Scientist: How does a small protein cover a long helical surface where oily and aromatic side chains lie among charged ones? The target is a bacterial WXG100 family type VII secretion target, and the binder is an 85-residue, two-helix miniprotein.

Target: MATRVERGGIEECVKKINSAIEQLTSAATEINSSMDELPNYWEGAAYDNARSTYEEEYQTLLTTTVPEAVGNFRDYINQCMEKIIEIDEQLAGN

Starting binder: MEEEKKELREEIKAFIDFLEAIIKAYKRLKEYIKLLKKTAGKGSSIPDEARKILPPMDDSYDDLIDAVKSIISSLEKLLEYLKKI

Folding the sequences together gives this model.
């Protein structure tokens, strides 16, 4: 059976992961909004290349793939921990 | 239980490898934008309005990379807790 300290530490890790998801989502939103605003003020080959690179290689990764992967993995951690706790309770007999 | 904990540890390790690759990708994007600023300054002026937008983007890349590093740190700590139970 996990001690109260180990369970608390695991819960703190999950809370830190949730906070980091909020941070990366906020940062991704700021970057994407800035990239959407740049064409109002900047044009030319250098801008076109930067925008194309961002759109082709990074935009989906930044806004969708990574936030979803981290959230799904956080959910997977929670599911695994619930199973581990249930098995531990069954072995202890309540 | 030991099987479930072992599976979780292996999945955490694999996800850390994924996140390390993501950090490298975000660093490449940051360096590409930095190079564009340097190149534009040599051959042409970046408009004043665009110049105001670009520095906040640098901070946002740092925040993004820091967030991913924080997730990795938390997962490494979780691996240590799983060894204890």
């Amino acid at each position: 059976m996990a001690t109260r300290v180990e369970r608390g530490g695991i819960e703190e890790c999950v809370k830190k992961i949730n906070s980091a998801i909020e941070q990366l989502t906020s940062a991704a939103t700021e970057i994407n909004s800035s990239m959407d605003e740049l064409p109002n003020y900047w044009e030319g080959a250098a801008y076109d290349n930067a925008r194309s690179t961002y759109e082709e290689e990074y935009q989906t990764l930044l806004t969708t793939t990574v936030p979803e992967a981290v959230g799904n993995f956080r959910d997977y951690i929670n599911q695994c921990m619930e199973k581990i706790i249930e098995i531990d309770e069954q072995l202890a007999g309540n | 239980m030991e099987e479930e904990k072992k599976e979780l540890r292996e999945e955490i390790k694999a996800f850390i490898d994924f996140l390390e690759a993501i950090i490298k990708a975000y660093k490449r994007l940051k360096e590409y934008i930095k190079l564009l600023k340097k190149t534009a300054g040599k051959g042409s002026s970046i408009p004043d309005e665009a110049r105001k937008i670009l520095p906040p983007m640098d901070d946002s890349y740092d925040d993004l990379i820091d967030a991913v590093k924080s997730i990795i740190s938390s997962l490494e700590k979780l691996l240590e807790y799983l060894k204890k139970i």

Colleague: Every structure and binding effect here is computed by a predictive model, not measured. Mutations always belong to the binder, and the residues they touch to the target.

Scientist: What happens in the first trial, p.Leu8Tyr + p.Phe15Asn + p.Leu82Glu?

Colleague: Leu8 rests on target Tyr76 and Cys80, Phe15 covers Ala69, Val70 and Phe73, and Leu82 grazes Met81. The variant is expected to be a much weaker binder. Tyr8 keeps only Cys80, Asn15 only Phe73, and Glu82 has no steady partner. Lost hydrophobic coverage probably contributes.

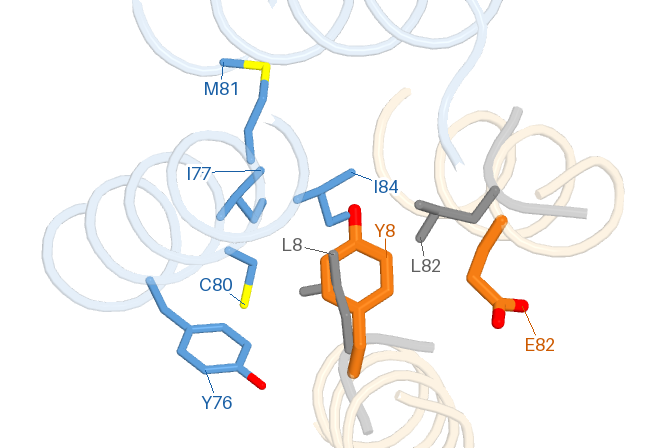
p.Leu8Tyr + p.Leu82Glu near target Tyr76, Cys80 and Met81, with old side chains gray, new ones orange and target residues blue. These views use one predicted model apiece and draw its polar contacts as dashes; a bond that most other predictions lack is treated as absent in the text.

Scientist: And p.Ile33Leu + p.Ile71Arg + p.Ser74Glu?

Colleague: Ile33 lacks a steady partner, Ile71 touches target Ala20 and Val70, and Ser74 meets Cys13 and Ile17. A much weaker binder is expected. In a different pose, Leu33 reaches Ile31, Ser34 and Met35, Arg71 meets Phe73, and Glu74 disengages. Those largely nonpolar patches may accommodate charges poorly.

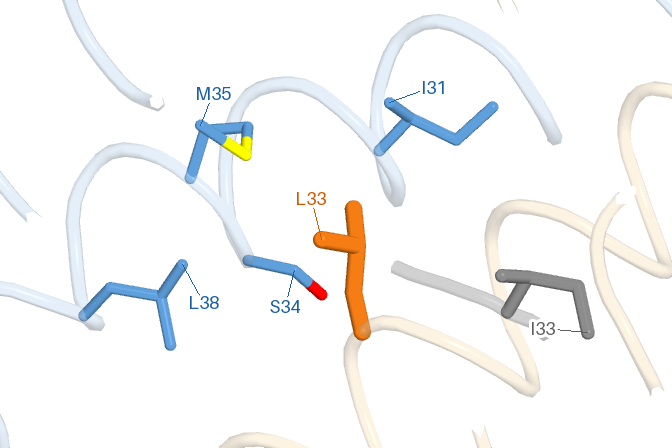
p.Ile33Leu near target Ile31, Ser34 and Met35, with the old binder overlaid on the new pose.

Scientist: What about p.Ala50Tyr + p.Met57Glu + p.Asp63Lys?

Colleague: Binder Ala50 touches target Trp42, Met57 lies against Ser34 and Met35, and Asp63 has a backbone hydrogen bond with Gln23. This too is expected to bind far more weakly. The pose shifts, Tyr50 and Glu57 lack steady contacts, and Lys63 only brushes Glu30. Added bulk or a charge replacing methionine could be responsible.

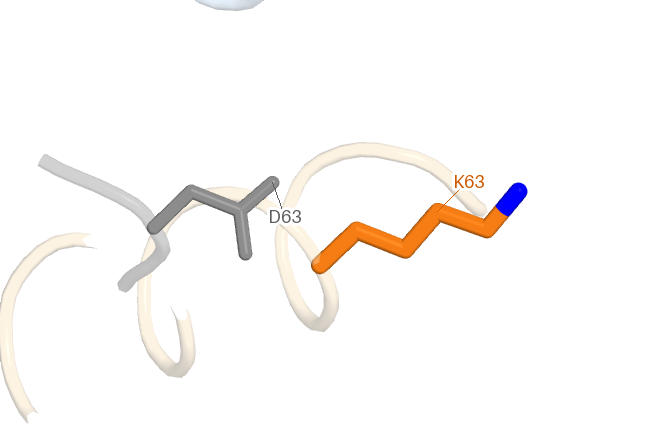
p.Asp63Lys, with the old binder overlaid on the new pose and no target residue near enough to draw.

Scientist: How does p.Lys5Arg + p.Phe15Asn + p.Ser74Gly fare?

Colleague: Lys5 touches target Ile84, Phe15 spans Ala69, Val70 and Phe73, and Ser74 meets Cys13 and Ile17. Expected binding is far weaker. Arg5 retains Ile84, but Asn15 holds only Phe73 and Gly74 hardly reaches its partners. The smaller residues probably leave nonpolar surface uncovered.

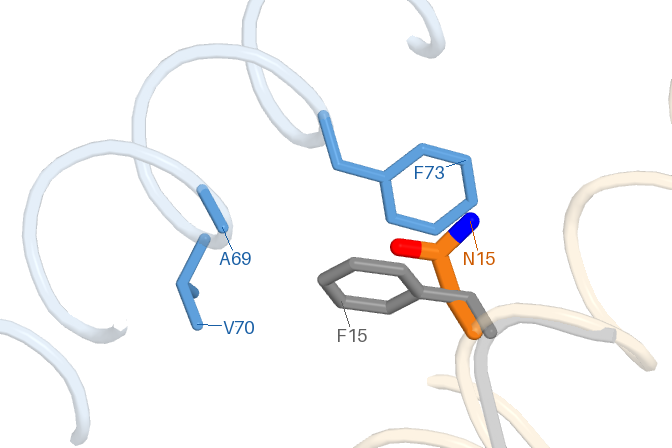
p.Phe15Asn beside target Ala69, Val70 and Phe73.

Scientist: And p.Met1His + p.Phe15Ile + p.Ala50Leu?

Colleague: Met1 lies on target Ile84, Ile87 and Asp88, Phe15 on that same patch, and binder Ala50 on Trp42. Again a much weaker binder is expected, so the starting design remains the current lead. His1 touches Ile87 and Leu91, Leu50 touches Leu38 and Trp42, and Ile15 keeps only Phe73. Hydrophobicity alone may not replace the ring's reach.

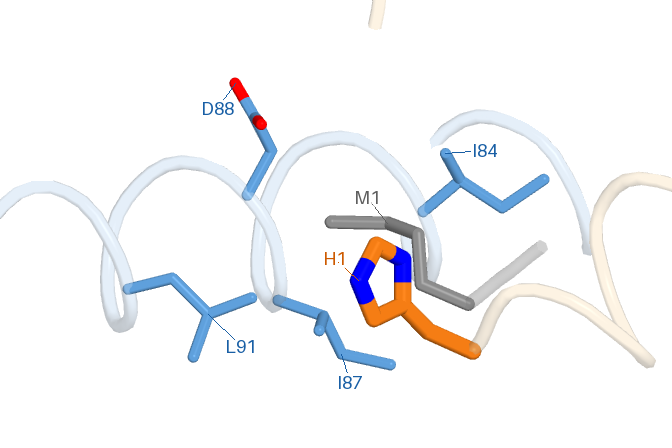
p.Met1His near target Ile84, Ile87, Asp88 and Leu91.

Scientist: What comes of p.Glu7Ala + p.Leu8Ile + p.Phe18Tyr?

Colleague: Glu7 grazes target Tyr76, Leu8 contacts Tyr76 and Cys80, and Phe18 touches Ala69. Expected binding is about unchanged, and such ties are not carried forward. Ala7 has no partner, Ile8 meets Cys80, Met81 and Ile84, and Tyr18 retains Ala69. One set of nonpolar contacts seemingly substitutes for another.

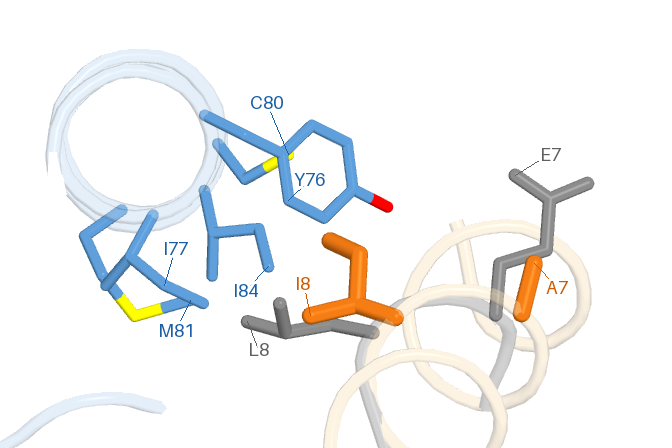
p.Leu8Ile + p.Glu7Ala near target Tyr76, Cys80, Met81 and Ile84.

Scientist: And p.Glu4Gln + p.Leu36Ile + p.Glu49Tyr?

Colleague: Glu4 skims target Ile84 and Ile87, Leu36 touches target Ala50, and Glu49 meets Tyr41. This is expected to be a comparable binder. Gln4 settles on Ile87 and Ile36 adds Trp42, while Tyr49 loses Tyr41, so gains and losses may cancel.

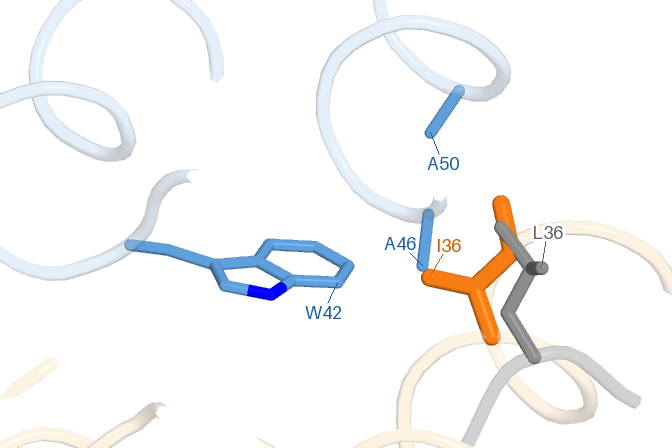
p.Leu36Ile beside target Trp42, Ala46 and Ala50.

Scientist: What about p.Tyr32Phe + p.Ile71Val + p.Leu78Ile?

Colleague: Tyr32 touches target Ala50 and Thr53, Ile71 meets Ala20 and Val70, and Leu78 contacts Ile10 and Ile77. The result is expected to be a stronger binder and becomes the current lead. Phe32 keeps both partners, Val71 keeps Val70, and Ile78 adds Cys13. A better nonpolar fit is plausible, though no mutation can be credited alone.

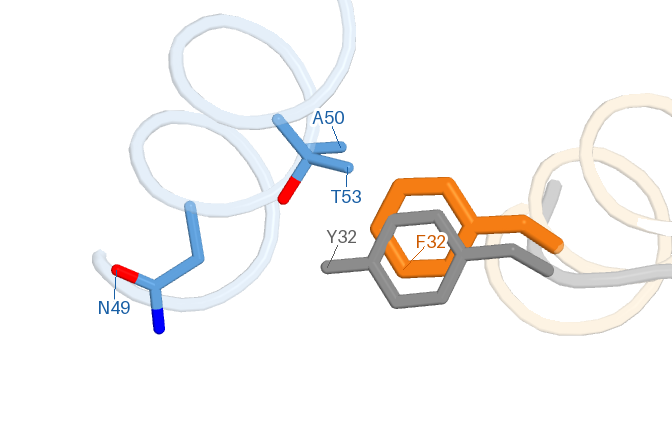
p.Tyr32Phe near target Asn49, Ala50 and Thr53.

Scientist: From there, what does p.Leu54Phe + p.Met57Leu + p.Asp63Lys do?

Colleague: Leu54 sits against target Leu38 and Trp42, Met57 against Ser34 and Met35, and Asp63 bonds with Gln23. Little change in binding is expected. Phe54 keeps its partners, Leu57 meets Ile31 and Ser34, and Lys63 forms a salt bridge with Glu30. Lysine is tolerated here, suggesting it did not cause the earlier drop alone.

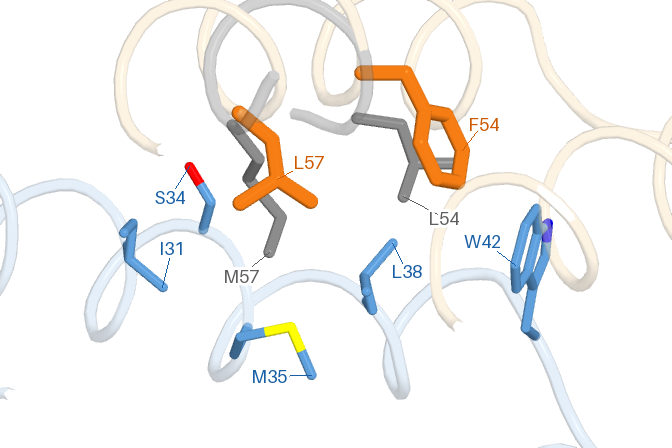
p.Met57Leu + p.Leu54Phe near target Ile31, Ser34, Leu38 and Trp42.

Scientist: And p.Tyr26Ile + p.Leu29Gly + p.Ile33Glu?

Colleague: Tyr26 covers target Leu61 and Leu62, Leu29 touches Tyr58, and Ile33 brushes Met35. The variant is expected to bind about as well. Ile26 retains Leu62, Gly29 makes a backbone hydrogen bond with Tyr58, and Glu33 has no steady contact. That bond might offset the lost packing.

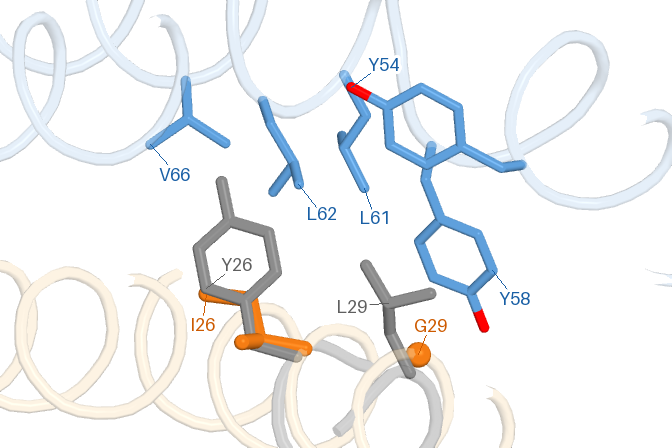
p.Tyr26Ile + p.Leu29Gly near target Tyr58, Leu61 and Leu62.

Scientist: How about p.Phe32Gly + p.Leu36Ala + p.Lys77Gly?

Colleague: Phe32 touches target Ala50 and Thr53, Leu36 meets target Trp42 and Ala50, and Lys77 rests on Cys13 near the similarly charged Lys16. Expected binding holds level. Ala36 touches Ala46, while the glycines barely reach the target. The contacts don't clearly explain why so much trimming is tolerated.

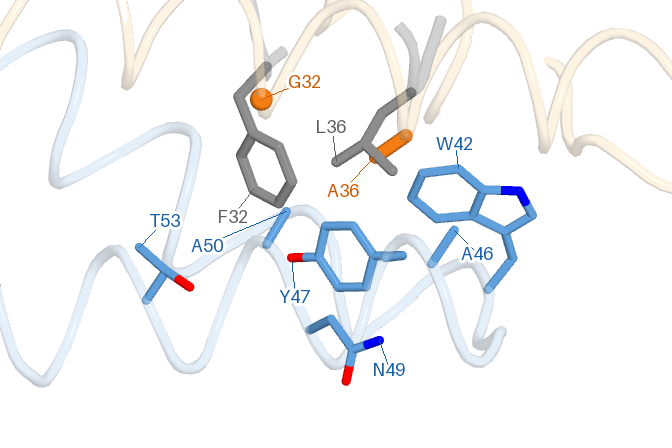
p.Leu36Ala + p.Phe32Gly near target Trp42, Ala46, Ala50 and Thr53.

Scientist: And p.Glu11Ser + p.Ser74Ala + p.Lys77Asp?

Colleague: Glu11 lies against target Phe73 and Tyr76, Ser74 against Cys13 and Ile17, and Lys77 against Cys13. Neither a stronger nor a weaker binder is expected. Ser11 adds a hydrogen bond to Tyr76, Ala74 adds Lys16, and Asp77 grazes Cys13. Repulsion from target Lys16 seems a minor burden.

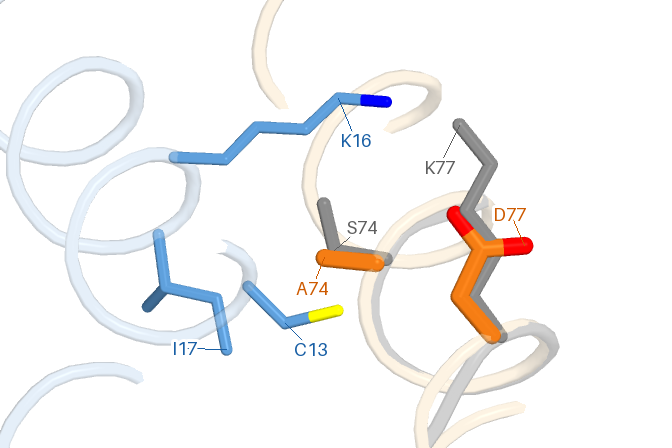
p.Ser74Ala + p.Lys77Asp beside target Cys13, Lys16 and Ile17.

Scientist: What follows from p.Leu8Phe + p.Ala67Ser + p.Leu75Ile?

Colleague: Leu8 contacts target Tyr76, Ile77 and Cys80, Ala67 meets Ala20, Gln23 and Leu24, and Leu75 touches Phe73. A similar binder is expected. Phe8 adds Met81 and Ile84, Ser67 keeps only Leu24, and Ile75 retains Phe73. Wider coverage in one place may balance losses elsewhere.

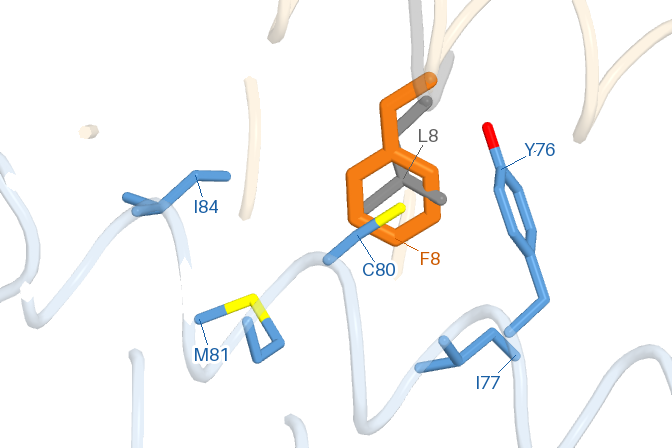
p.Leu8Phe near target Tyr76, Ile77, Cys80, Met81 and Ile84.

Scientist: And p.Leu54Phe + p.Pro56Ser + p.Ile85Met?

Colleague: Leu54 touches target Leu38 and Trp42, Pro56 has no steady partner, and Ile85 meets Glu6. This is expected to be a stronger binder, and it becomes the current lead. Phe54 keeps its contacts, Ser56 brushes Ser34, and Met85 adds Ala2 and Met81. Binder Phe32 also gains Tyr54 and Tyr58. Methionine's reach may help, as may removing proline from a helix.

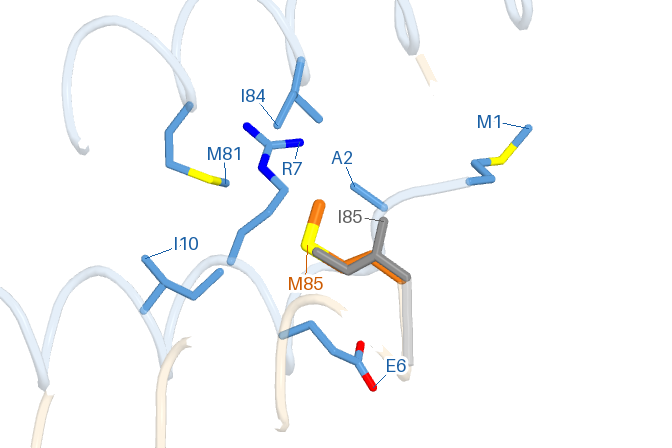
p.Ile85Met near target Ala2, Glu6 and Met81.

Scientist: What about p.Phe15Met + p.Arg28Trp + p.Ile78Phe?

Colleague: Phe15 covers target Ala69, Val70 and Phe73, Arg28 grazes Tyr58, and Ile78 touches Ile10 and Cys13. A weaker binder is expected, so the current lead stays. Trp28 lies against Tyr58 with a backbone hydrogen bond, and Phe78 adds Ile77 and Met81, but Met15 keeps only Phe73. That loss may outweigh the gains.

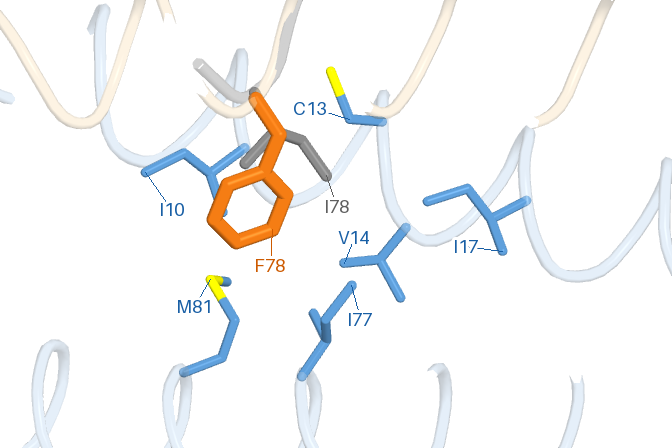
p.Ile78Phe near target Ile10, Cys13, Ile77 and Met81.

Scientist: And p.Ala50Leu + p.Ser60Asn + p.Tyr81His?

Colleague: Binder Ala50 skims target Tyr41, Ser60 touches Glu30 and Ile31, and Tyr81 meets Glu6, Gly9 and Ile10. The variant is expected to be a stronger binder and becomes the current lead. Leu50 rests on Tyr41, Asn60 adds Ala27, and His81 hydrogen-bonds to Glu6 while keeping Gly9 and Ile10. Closer packing and a polar partner for the carboxylate could both contribute.

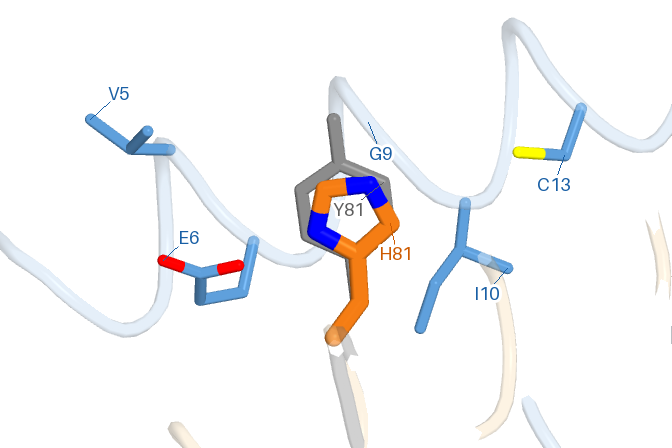
p.Tyr81His beside target Glu6, Gly9 and Ile10.

Scientist: Which design is best overall?

Colleague: That one, which is expected to be a much stronger binder than the start. It carries p.Tyr32Phe + p.Ala50Leu + p.Leu54Phe + p.Pro56Ser + p.Ser60Asn + p.Ile71Val + p.Leu78Ile + p.Tyr81His + p.Ile85Met.

Final binder: MEEEKKELREEIKAFIDFLEAIIKAYKRLKEFIKLLKKTAGKGSSIPDELRKIFPSMDDNYDDLIDAVKSVISSLEKILEHLKKM

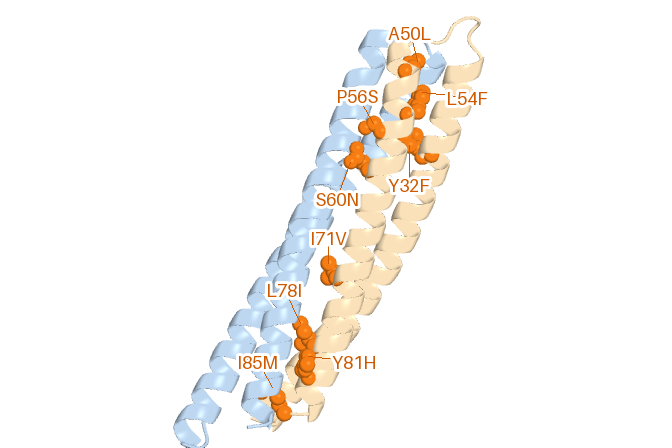
The final complex, with the target pale blue, the binder pale orange and side chains that differ from the start as orange spheres.

Scientist: So what does this target want from a binder?

Colleague: The predictions favor a long, mostly nonpolar face across both helices. On the first, keep Phe15 over target Ala69, Val70 and Phe73: every trial replacing it gives weaker predicted binding, though always alongside other mutations. Binder position 8 accepts leucine, isoleucine or phenylalanine, and Phe32 reaches target Tyr54 and Tyr58, although that region tolerates trimming in an earlier lead.

On the second helix, they favor hydrophobic side chains at binder positions 50, 53, 54, 57, 64, 71, 75 and 78, with serine or alanine at 74. The best combinations also bring Ser56, Asn60, terminal Met85, and His81 as a hydrogen-bond partner for target Glu6. They argue against charges at binder positions 57, 71 and 74, and against assuming that an extra contact or salt bridge makes a better design.